A minibinder against an actinobacterial DNA repair methyltransferase, step by step

The most distinctive residue of this site is a leucine that sits on a target helix with arginines and acidic residues close by. It offers a binder a greasy foothold in otherwise charged surroundings. Beside it runs a loop with exposed backbone, where a binder can pair with the chain itself. The target is the methylated-DNA--protein-cysteine methyltransferase from Actinomycetes, a repair protein that moves alkyl groups from damaged DNA onto one of its own cysteines.

Target sequence: MATVYATFDSPLGDLLLVGSAGPGGPALTRLAVDARPQPEWRRDQDAFADAGHQLRAYFAGERRAFDLPYAASGTAFQRRVWLAVDAIPYGRTATYGALAERVGAPRDRIRAVAAAVGANPLLILRPCHRVVGADGKLTGYAAGLERKRYLLNLEGGTMLGSMGVELFLTSNP

The binder is a 73-residue helical minibinder.

Starting binder sequence: SEAEKEEKEYLLLLQYDIPGGLSIEEIVDKMIEIYAGKKSEEKKKELKKEIMDAAKDQGLELVSAIRYVLRRQ

Predicted complex (target, then binder):
Amino acid sequence: MATVYATFDSPLGDLLLVGSAGPGGPALTRLAVDARPQPEWRRDQDAFADAGHQLRAYFAGERRAFDLPYAASGTAFQRRVWLAVDAIPYGRTATYGALAERVGAPRDRIRAVAAAVGANPLLILRPCHRVVGADGKLTGYAAGLERKRYLLNLEGGTMLGSMGVELFLTSNP
Amino acid sequence: SEAEKEEKEYLLLLQYDIPGGLSIEEIVDKMIEIYAGKKSEEKKKELKKEIMDAAKDQGLELVSAIRYVLRRQ
Repeated sequence: MATVYATFDSPLGDLLLVGSAGPGGPALTRLAVDARPQPEWRRDQDAFADAGHQLRAYFAGERRAFDLPYAASGTAFQRRVWLAVDAIPYGRTATYGALAERVGAPRDRIRAVAAAVGANPLLILRPCHRVVGADGKLTGYAAGLERKRYLLNLEGGTMLGSMGVELFLTSNP
Repeated sequence: SEAEKEEKEYLLLLQYDIPGGLSIEEIVDKMIEIYAGKKSEEKKKELKKEIMDAAKDQGLELVSAIRYVLRRQ
């Protein structure tokens, strides 16, 4: 299967979206920020038009969840963690400890859970930016803490507009 | 509600690929009941085949295959 990619502008910078070509369109393998494609990959903007539309709507505050086909990847443990990440609601956060508990990982495995969160290949689409430290500190993000803060503020601002009064996240972890 | 549906979906998917958990077929059956429970048994069999084929033939993650097929109905 051939690797295809597209790029999209965003408030975070240029988004690189990568997938495996197939009869139903690309199965998504990666979303990264300000990354460059490999020379052997084929650019195919039209194949990712739906993904581009959904990402644009998300950054406009008009879409809270994605409906896109993700390629199978990762170990069984990673997939369990990513499923738990997927379940964190838009505009909400979960701690690494809470995430570990939900996947049935023992407390001494929280570092392995955090590593799996950081190995998420589909930034934004699988919302690892919603996972935070026990004290609310952002701690880490593959695209950098400023982008993580941006995404959390975007989601918090949209929820405030929908539900009335709620404070924006303003603290620097 | 949509939030309750998503939680049920998550709890089911946690049963996949572990000892003592549910088979892929059992998970897909339960997901079809969540999203398409009112469809005929013939339609449910058709949806199950589409999900299984998407996961195997297109290399989609199980949750993505389920959502991709069921949300297009």

The leucine is Leu83 of the target, and binder residues Tyr10, Leu13 and Val63 all rested on it at the start. Around them, binder Glu7 paired with target Arg102, Asp17 with Arg79, and Glu61 with Arg126. The backbones of binder Gly59 and Glu61 bonded to those of target Ala72 and Tyr70. Structures and outcomes here are computed, not measured: each effect on binding is a call drawn from how a structure prediction model rated the interface.

The first step combined E7D/L13Y/Y68V/R71Q. In this variant, the bond with the target was predicted to be weaker than in the parent, which was kept. In the parent, Glu7 paired with target Arg102, Leu13 lay on Leu83, Tyr68 covered Pro69 and Arg71 sat against Asp67. The variant had no placement reliable enough to read new contacts from. One likely factor is that valine is too small to replace the aromatic ring over Pro69, though the four substitutions cannot be separated.

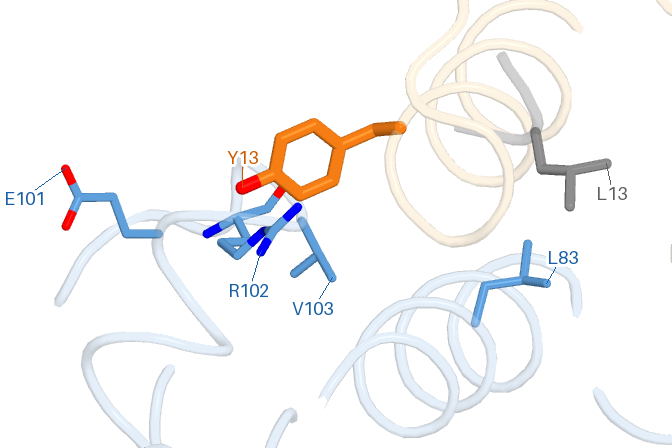
L13Y, with the old side chain in gray, the new one in orange and target residues including Leu83 and Arg102 in blue, laid onto the earlier design's pose. These views use one predicted model apiece and draw its polar contacts as dashes; some don't hold up in repeat predictions, and the text doesn't count them.

The second step tested Y10W/L14W/V63L/Y68H. This binder was predicted to bind more weakly than the parent, and was set aside. Tyr10 had touched target Leu83 and Ala87, Val63 had also touched Leu83, the backbone of Leu14 had bonded to Arg80, and Tyr68 had covered Pro69. None of these could be traced in the variant, whose pose was uncertain. Two added tryptophans may simply have been too bulky for this face of the first helix.

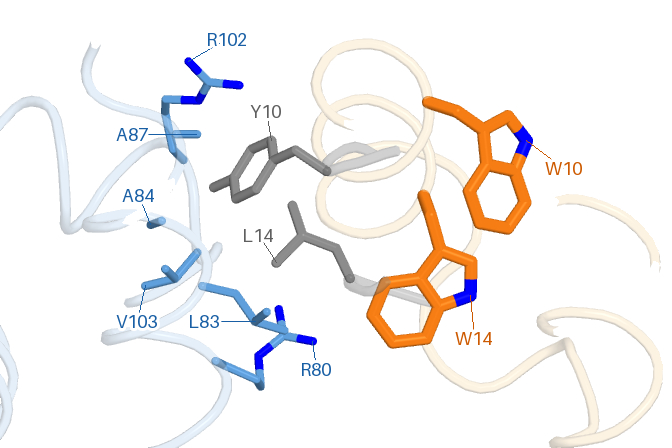
L14W and Y10W beside target residues including Arg80, Leu83, Ala87 and Arg102, laid onto the earlier design's pose.

The third step brought in Q58R/L60I/R71Q. The variant behaved in the model as a much improved binder and became the new parent. Gln58, at the end of the third helix, had made only slight contact with target Ala27; Arg58 hydrogen-bonded to the backbone of Pro23 and Gly25. Ile60 kept its contact with Pro69 but lost Ala27, and Gln71 gave up the contact with Asp67. Elsewhere, Tyr10 gained a hydrogen bond to the backbone of Arg102. The long, polar arginine probably helped by reaching a loop that glutamine did not, although the three substitutions were made together.

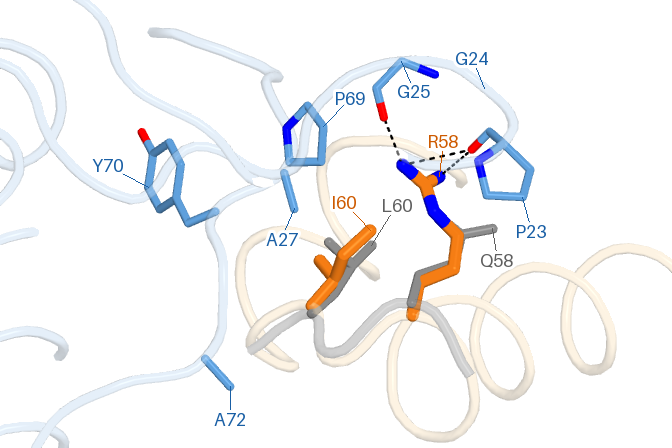
L60I and Q58R, with target residues including Pro23, Gly25, Ala27 and Pro69.

The next step was Y10R/L13E/S64Q/Y68W. It is annotated as strongly affinity-lowering by the prediction, and the parent stayed. Tyr10 had lain among target Leu83, Ala84, Ala87 and Arg102, with Leu13 also on Leu83. Ser64 had bonded to the backbone of Tyr70, and Tyr68 had rested on Leu68 and Pro69. The new interface could not be resolved with any certainty. Placing charge at positions 10 and 13, next to a leucine, plausibly cost the greasy contact.

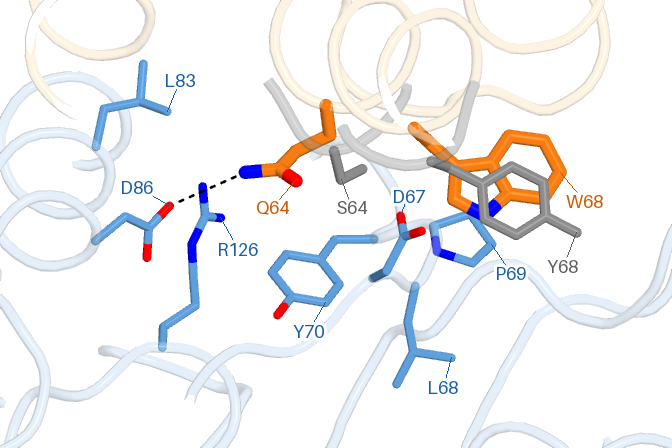
S64Q and Y68W, with target residues including Leu68, Pro69, Tyr70 and Leu83.

Next came E61K/V63S/R67M/Y68L. Applied to this binder, the set was predicted to be severely detrimental to binding the target, so the parent did not change. Glu61 had formed a salt bridge with target Arg126 while its backbone paired with that of Tyr70. Val63 had touched Leu83, Tyr68 had covered Leu68 and Pro69, and Arg67 had made little contact. The model offered no dependable pose for the variant. Lysine at 61 would set positive charge against Arg126, a likely contributor.

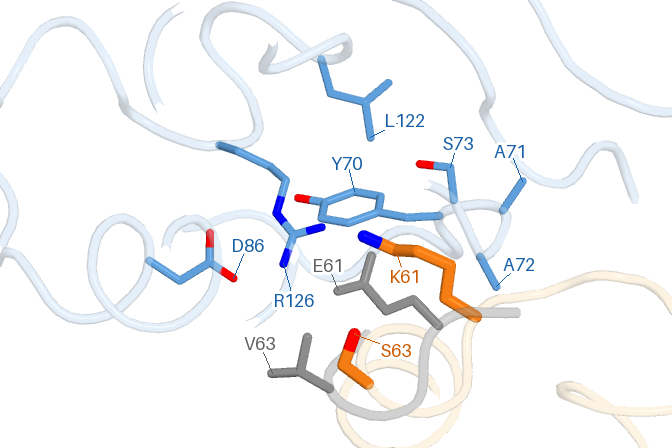
E61K and V63S near target residues including Tyr70, Ala72 and Arg126, laid onto the earlier design's pose.

The following step was L13D/L14Y/E61R/R67N. Against the parent, the computed verdict was far worse, and the variant was dropped. Leu13's contact with target Leu83, the Leu14 backbone bond to Arg80 and the Glu61 salt bridge to Arg126 were all part of the parent, and none could be confirmed afterward. Here too a positive side chain at 61 faced Arg126, and an acid replaced a leucine beside Leu83. Either could have hurt.

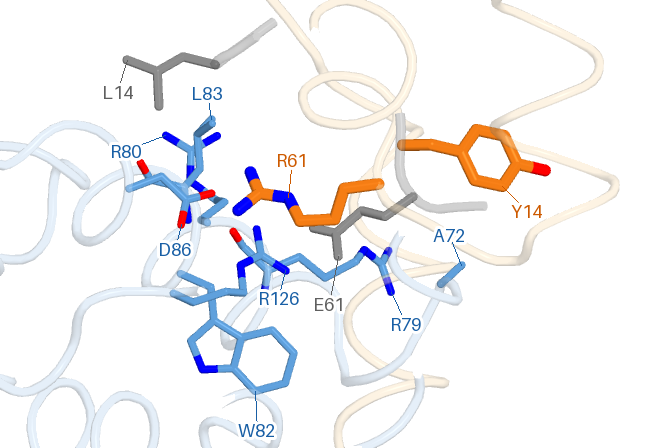
E61R and L14Y near target residues including Arg80, Leu83 and Arg126, laid onto the earlier design's pose.

The next step made L11R/M31G/K38E/Q71R. In this variant, the bond with the target was predicted to be stronger than in the parent, and it was carried forward. Arg71, on the last helix, packed against target Asp67 and formed a salt bridge with it, where Gln71 had no lasting contact. Gly31 and Glu38 touched nothing on the target, and Arg11 came near Arg102, a like charge. Arg58 also settled on Gly22 and Pro23. The opposite charges at 71 and Asp67 are the likeliest gain visible in the contacts.

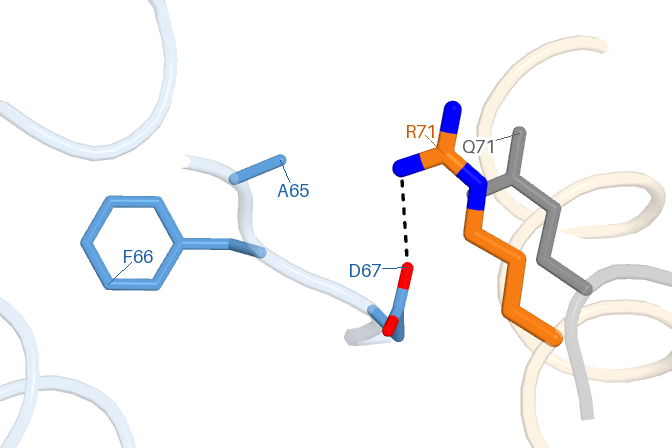
Q71R, with target residues Ala65, Phe66 and Asp67.

Then came Y10A/I18V/R71W/R72A. This binder was predicted to bind far more weakly than the parent, which remained in place. Tyr10 had rested on target Leu83, Ala84, Ala87 and Arg102; Arg71 had paired with Asp67, and Arg72 with Asp50. Ile18 had only grazed Arg80. The variant's pose was too uncertain to compare. Two positive charges facing acids were removed along with a large aromatic ring, so several losses may have added up.

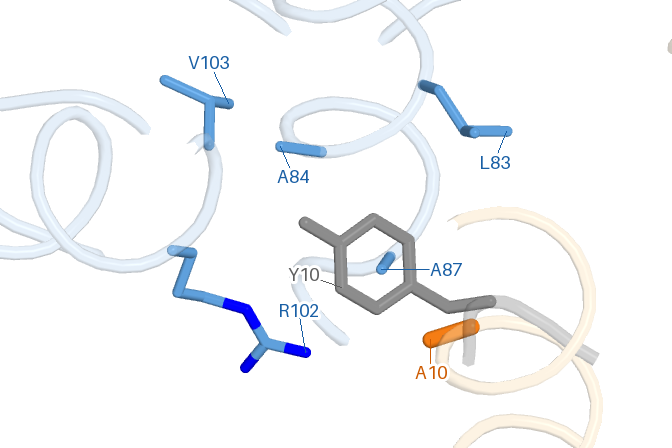
Y10A near target residues including Leu83, Ala87 and Arg102, laid onto the earlier design's pose.

The step after that tried L13I/G59W/E61V/R72T. The variant behaved in the model as a badly compromised binder, and the parent held. Gly59, in the loop before the last helix, had been close to target Tyr70 and Ala71. Glu61 had paired with Arg126, and Arg72 with Asp50. No trustworthy arrangement emerged for the new side chains. Valine and threonine cannot form those salt bridges, and tryptophan may be too large for a glycine's place so close to the target.

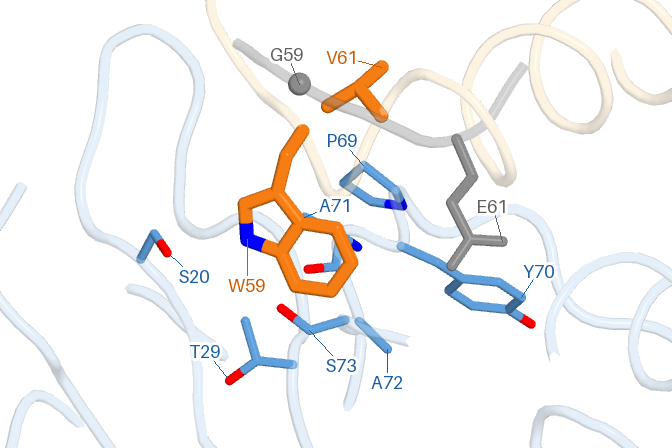
G59W and E61V near target residues including Tyr70, Ala71 and Ala72, laid onto the earlier design's pose.

The next step joined L13I/V63H/Y68F. It is annotated as roughly affinity-preserving by the prediction, and the parent was retained. Ile13 still lay on target Leu83, as Leu13 had. His63 touched both Leu83 and Asp86, and Phe68 kept Leu68 and Pro69 while losing Asp67. Arg67 gained a hydrogen bond to the backbone of Phe66, whereas Tyr10 lost its own to the backbone of Arg102. The near-even result fits a greasy side chain being kept at 13 and an aromatic one at 68.

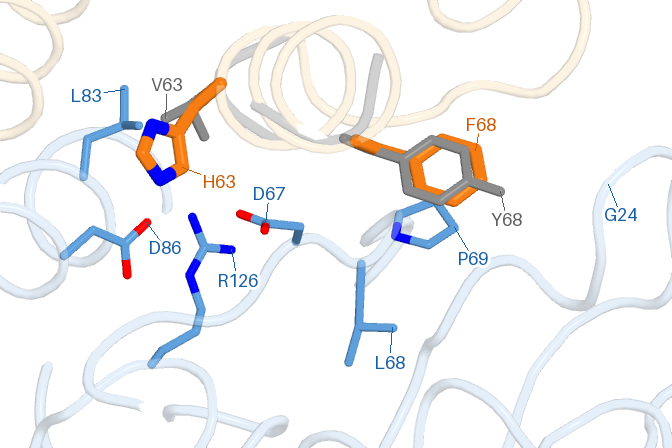
Y68F and V63H, with target residues including Asp67, Pro69, Leu83 and Asp86.

The following step was E61L/S64A/R67Y. Applied to this binder, these substitutions were predicted to be strongly detrimental to binding the target, and the parent was kept. Glu61 had bridged to target Arg126, and Ser64 had hydrogen-bonded to the backbone of Tyr70 while resting on Pro69 and Tyr70. The variant could not be placed reliably. Leucine and alanine can supply neither the charge nor the side-chain hydrogen bond, which probably mattered.

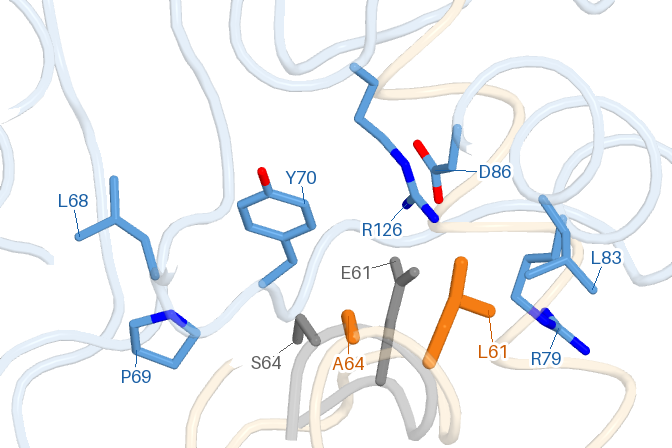
E61L and S64A near target residues including Pro69, Tyr70 and Arg126, laid onto the earlier design's pose.

Next to be tested was E7D/Y10M/V63D/Y68V. Against the parent, the computed verdict was again far worse, and nothing was carried forward. Glu7 had paired with target Arg102, Tyr10 and Val63 had shared Leu83, and Tyr68 had spanned Asp67, Leu68 and Pro69. The variant's contacts stayed unresolved. An aspartate at 63 would put charge beside Leu83, and both aromatic side chains were gone, so no single substitution can be blamed.

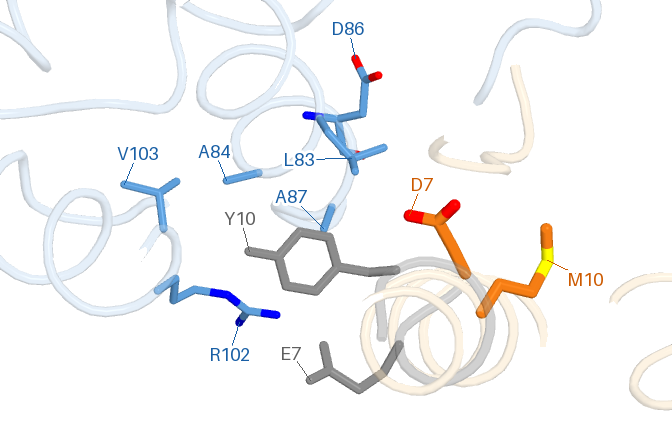
Y10M and E7D near target residues including Leu83, Ala87 and Arg102, laid onto the earlier design's pose.

The next step was A3R/I18L/A54L/Y68F. In this variant, the bond with the target was predicted to be stronger than in the parent, and it became the new parent. Phe68 held target Leu68 and Pro69 but gave up Asp67, while Arg72 moved against Asp67. Arg3 only brushed Pro89, Leu18 stayed at the margin of Arg80, and Leu54 touched nothing. These small changes do not clearly explain the gain.

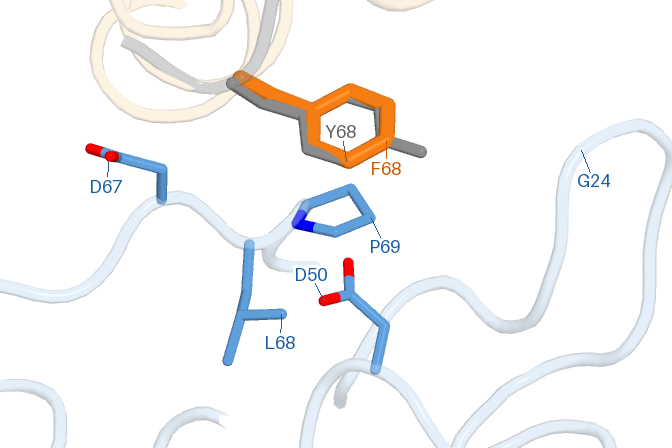
Y68F, with target residues including Asp67, Leu68 and Pro69.

The step that followed was D17E/P19S/K56E. This binder was predicted to bind far more strongly than the parent, and it replaced it. The whole pose shifted. Glu17 exchanged Asp17's salt bridge with target Arg79 for contact with Leu83, and Glu7 now paired with Arg64. Arg3 lay against Arg64 despite the like charge. Leu13 and Val63 lost their hold on Leu83, and Tyr10 left Ala87. Ser19 and Glu56 touched nothing, so the gain seems to belong to the new placement as a whole, and its cause remains open.

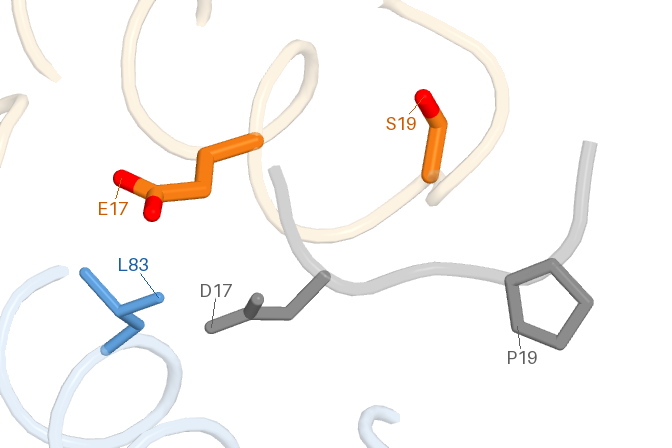
D17E and P19S, with target residue Leu83 and the old binder laid onto the new pose.

Next was L14T/V63A/R67P. The variant behaved in the model as a severely compromised binder, so the parent stood. In the shifted pose Leu14 had packed against target Asp86 and Ala87; Thr14 only grazed Arg102. Pro67 lost the salt bridge that Arg67 had made with Asp67, and Ala63 touched Leu83 as lightly as Val63 had. Leu18 also came away from Leu83 and Ala84. A smaller, more polar side chain at 14 and a missing charge at 67 are both plausible causes.

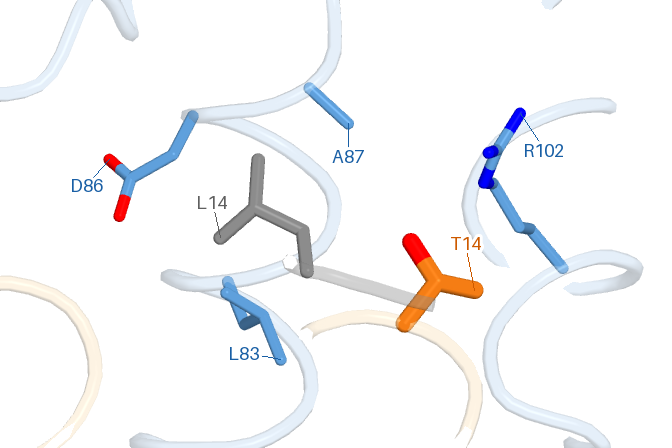
L14T, with target residues Leu83, Asp86, Ala87 and Arg102.

The next step was R3K/L14A/G59A. It is annotated as strongly affinity-lowering by the prediction, and the parent was kept. Lys3 gained a hydrogen bond to the backbone of target Gly61 and lay on Glu62 and Arg64. Ala14 moved from Asp86 and Ala87 to Leu83, and Ala59 preserved the backbone bond to Ala72. The Glu7 salt bridge with Arg64 vanished. Alanine's smaller greasy surface at 14 may have contributed, but the contacts do not account for so large a drop.

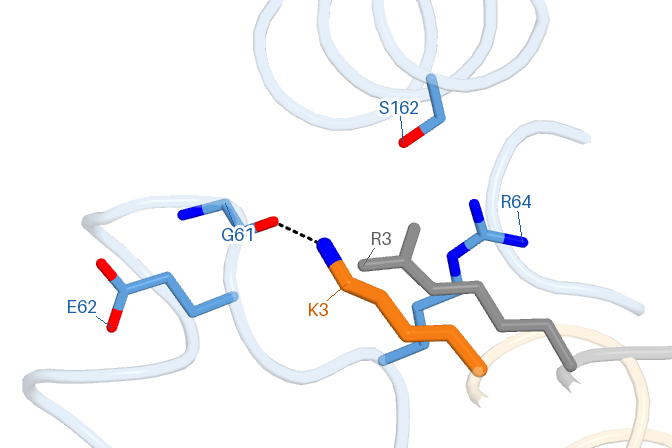
R3K, with target residues including Gly61, Glu62 and Arg64.

The following step was Y10F/L18N/G21E/E61D. Applied to this binder, the set was predicted to be highly detrimental to binding the target, and the parent remained. Asp61 kept both the backbone pairing with target Tyr70 and the salt bridge to Arg126, but traded Ala72 for Tyr70. Phe10 moved from Ala65 to Leu83, Ala84 and Arg102, and Glu7 returned from Arg64 to Arg102. Asn18 bonded to Arg80 but lost Leu18's packing on Leu83 and Ala84. Swapping a greasy side chain for a polar one there is a reasonable suspect.

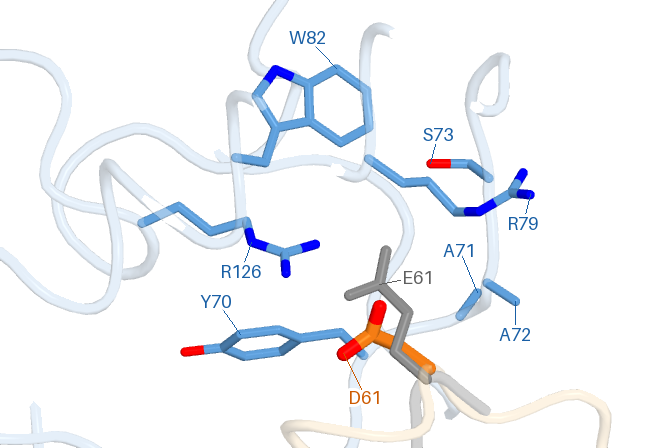
E61D, with target residues including Tyr70, Ala72 and Arg126.

After it came E7F/L18M/S64T/R72K. Against the parent, the computed verdict was far worse, and the parent was left unchanged. Phe7 leaned on target Ala87 and Pro89 but lost the salt bridge to Arg64. Lys72 had no lasting contact where Arg72 had paired with Asp50. Met18 and Thr64 largely reproduced the contacts of Leu18 and Ser64. The two missing salt bridges are the clearest difference, though their shares cannot be told apart.

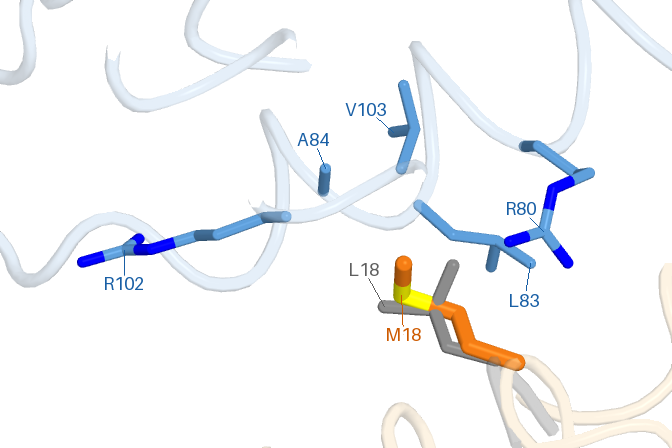
L18M, with target residues including Arg80, Leu83 and Ala84.

The overall best was therefore the variant from the D17E/P19S/K56E step, predicted to bind far more strongly than the starting binder.

Final binder sequence: SEREKEEKEYRLLLQYELSGGLSIEEIVDKGIEIYAGEKSEEKKKELKKEIMDLAEDRGIELVSAIRFVLRRQ

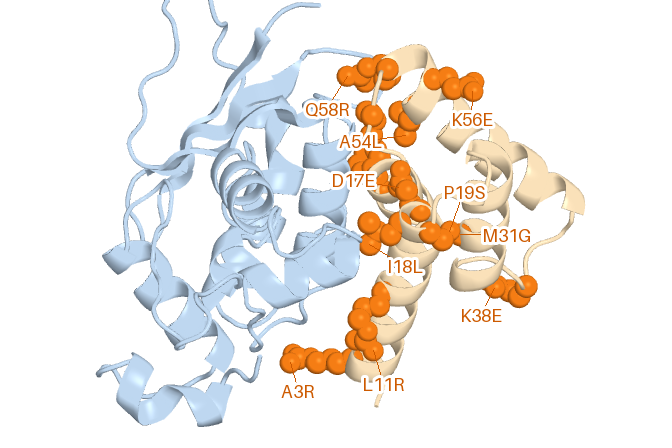
The whole final complex, with the target in pale blue, the binder in pale orange and the side chains that differ from the start as orange spheres.

Taken together, the predictions favor a binder that holds this target in three places. At the target's Leu83 helix, they favor greasy side chains at binder positions 14 and 18. Leucine stayed at 14 throughout, and leucine at 18 belonged to an improved set, while valine, asparagine and methionine there came only in losing ones. Position 13 tolerated isoleucine in one near-neutral set, whereas its acidic and tyrosine versions appeared only in weaker binders. Tyr10 was never replaced without a predicted loss, even by phenylalanine, but always in company.

Along the target's loop from Asp67 to Ala72, the predictions favor a small residue at 59, with glycine the safest choice, serine at 64 and an aromatic side chain at 68. Phenylalanine did well there; tryptophan, histidine, valine and leucine came only in weaker sets. Arg58 suits the neighboring loop around Pro23 and Gly25, where it can reach backbone.

Charge needs matching. Glu61 faces target Arg126, and every replacement came with a predicted loss, including aspartate, which kept the salt bridge. Glu7 faces an arginine in either pose. Arg67 and Arg71 face Asp67, and Arg72 faces Asp50; glutamine at 71 appeared in both a weaker and a much stronger set, so that contact helps but looks dispensable. The things to avoid are positive charge at 61, acids beside Leu83 at position 13 or 63, and loss of the arginines that meet the target's acids. Because substitutions always came in groups, these are leanings to test one at a time, not settled rules.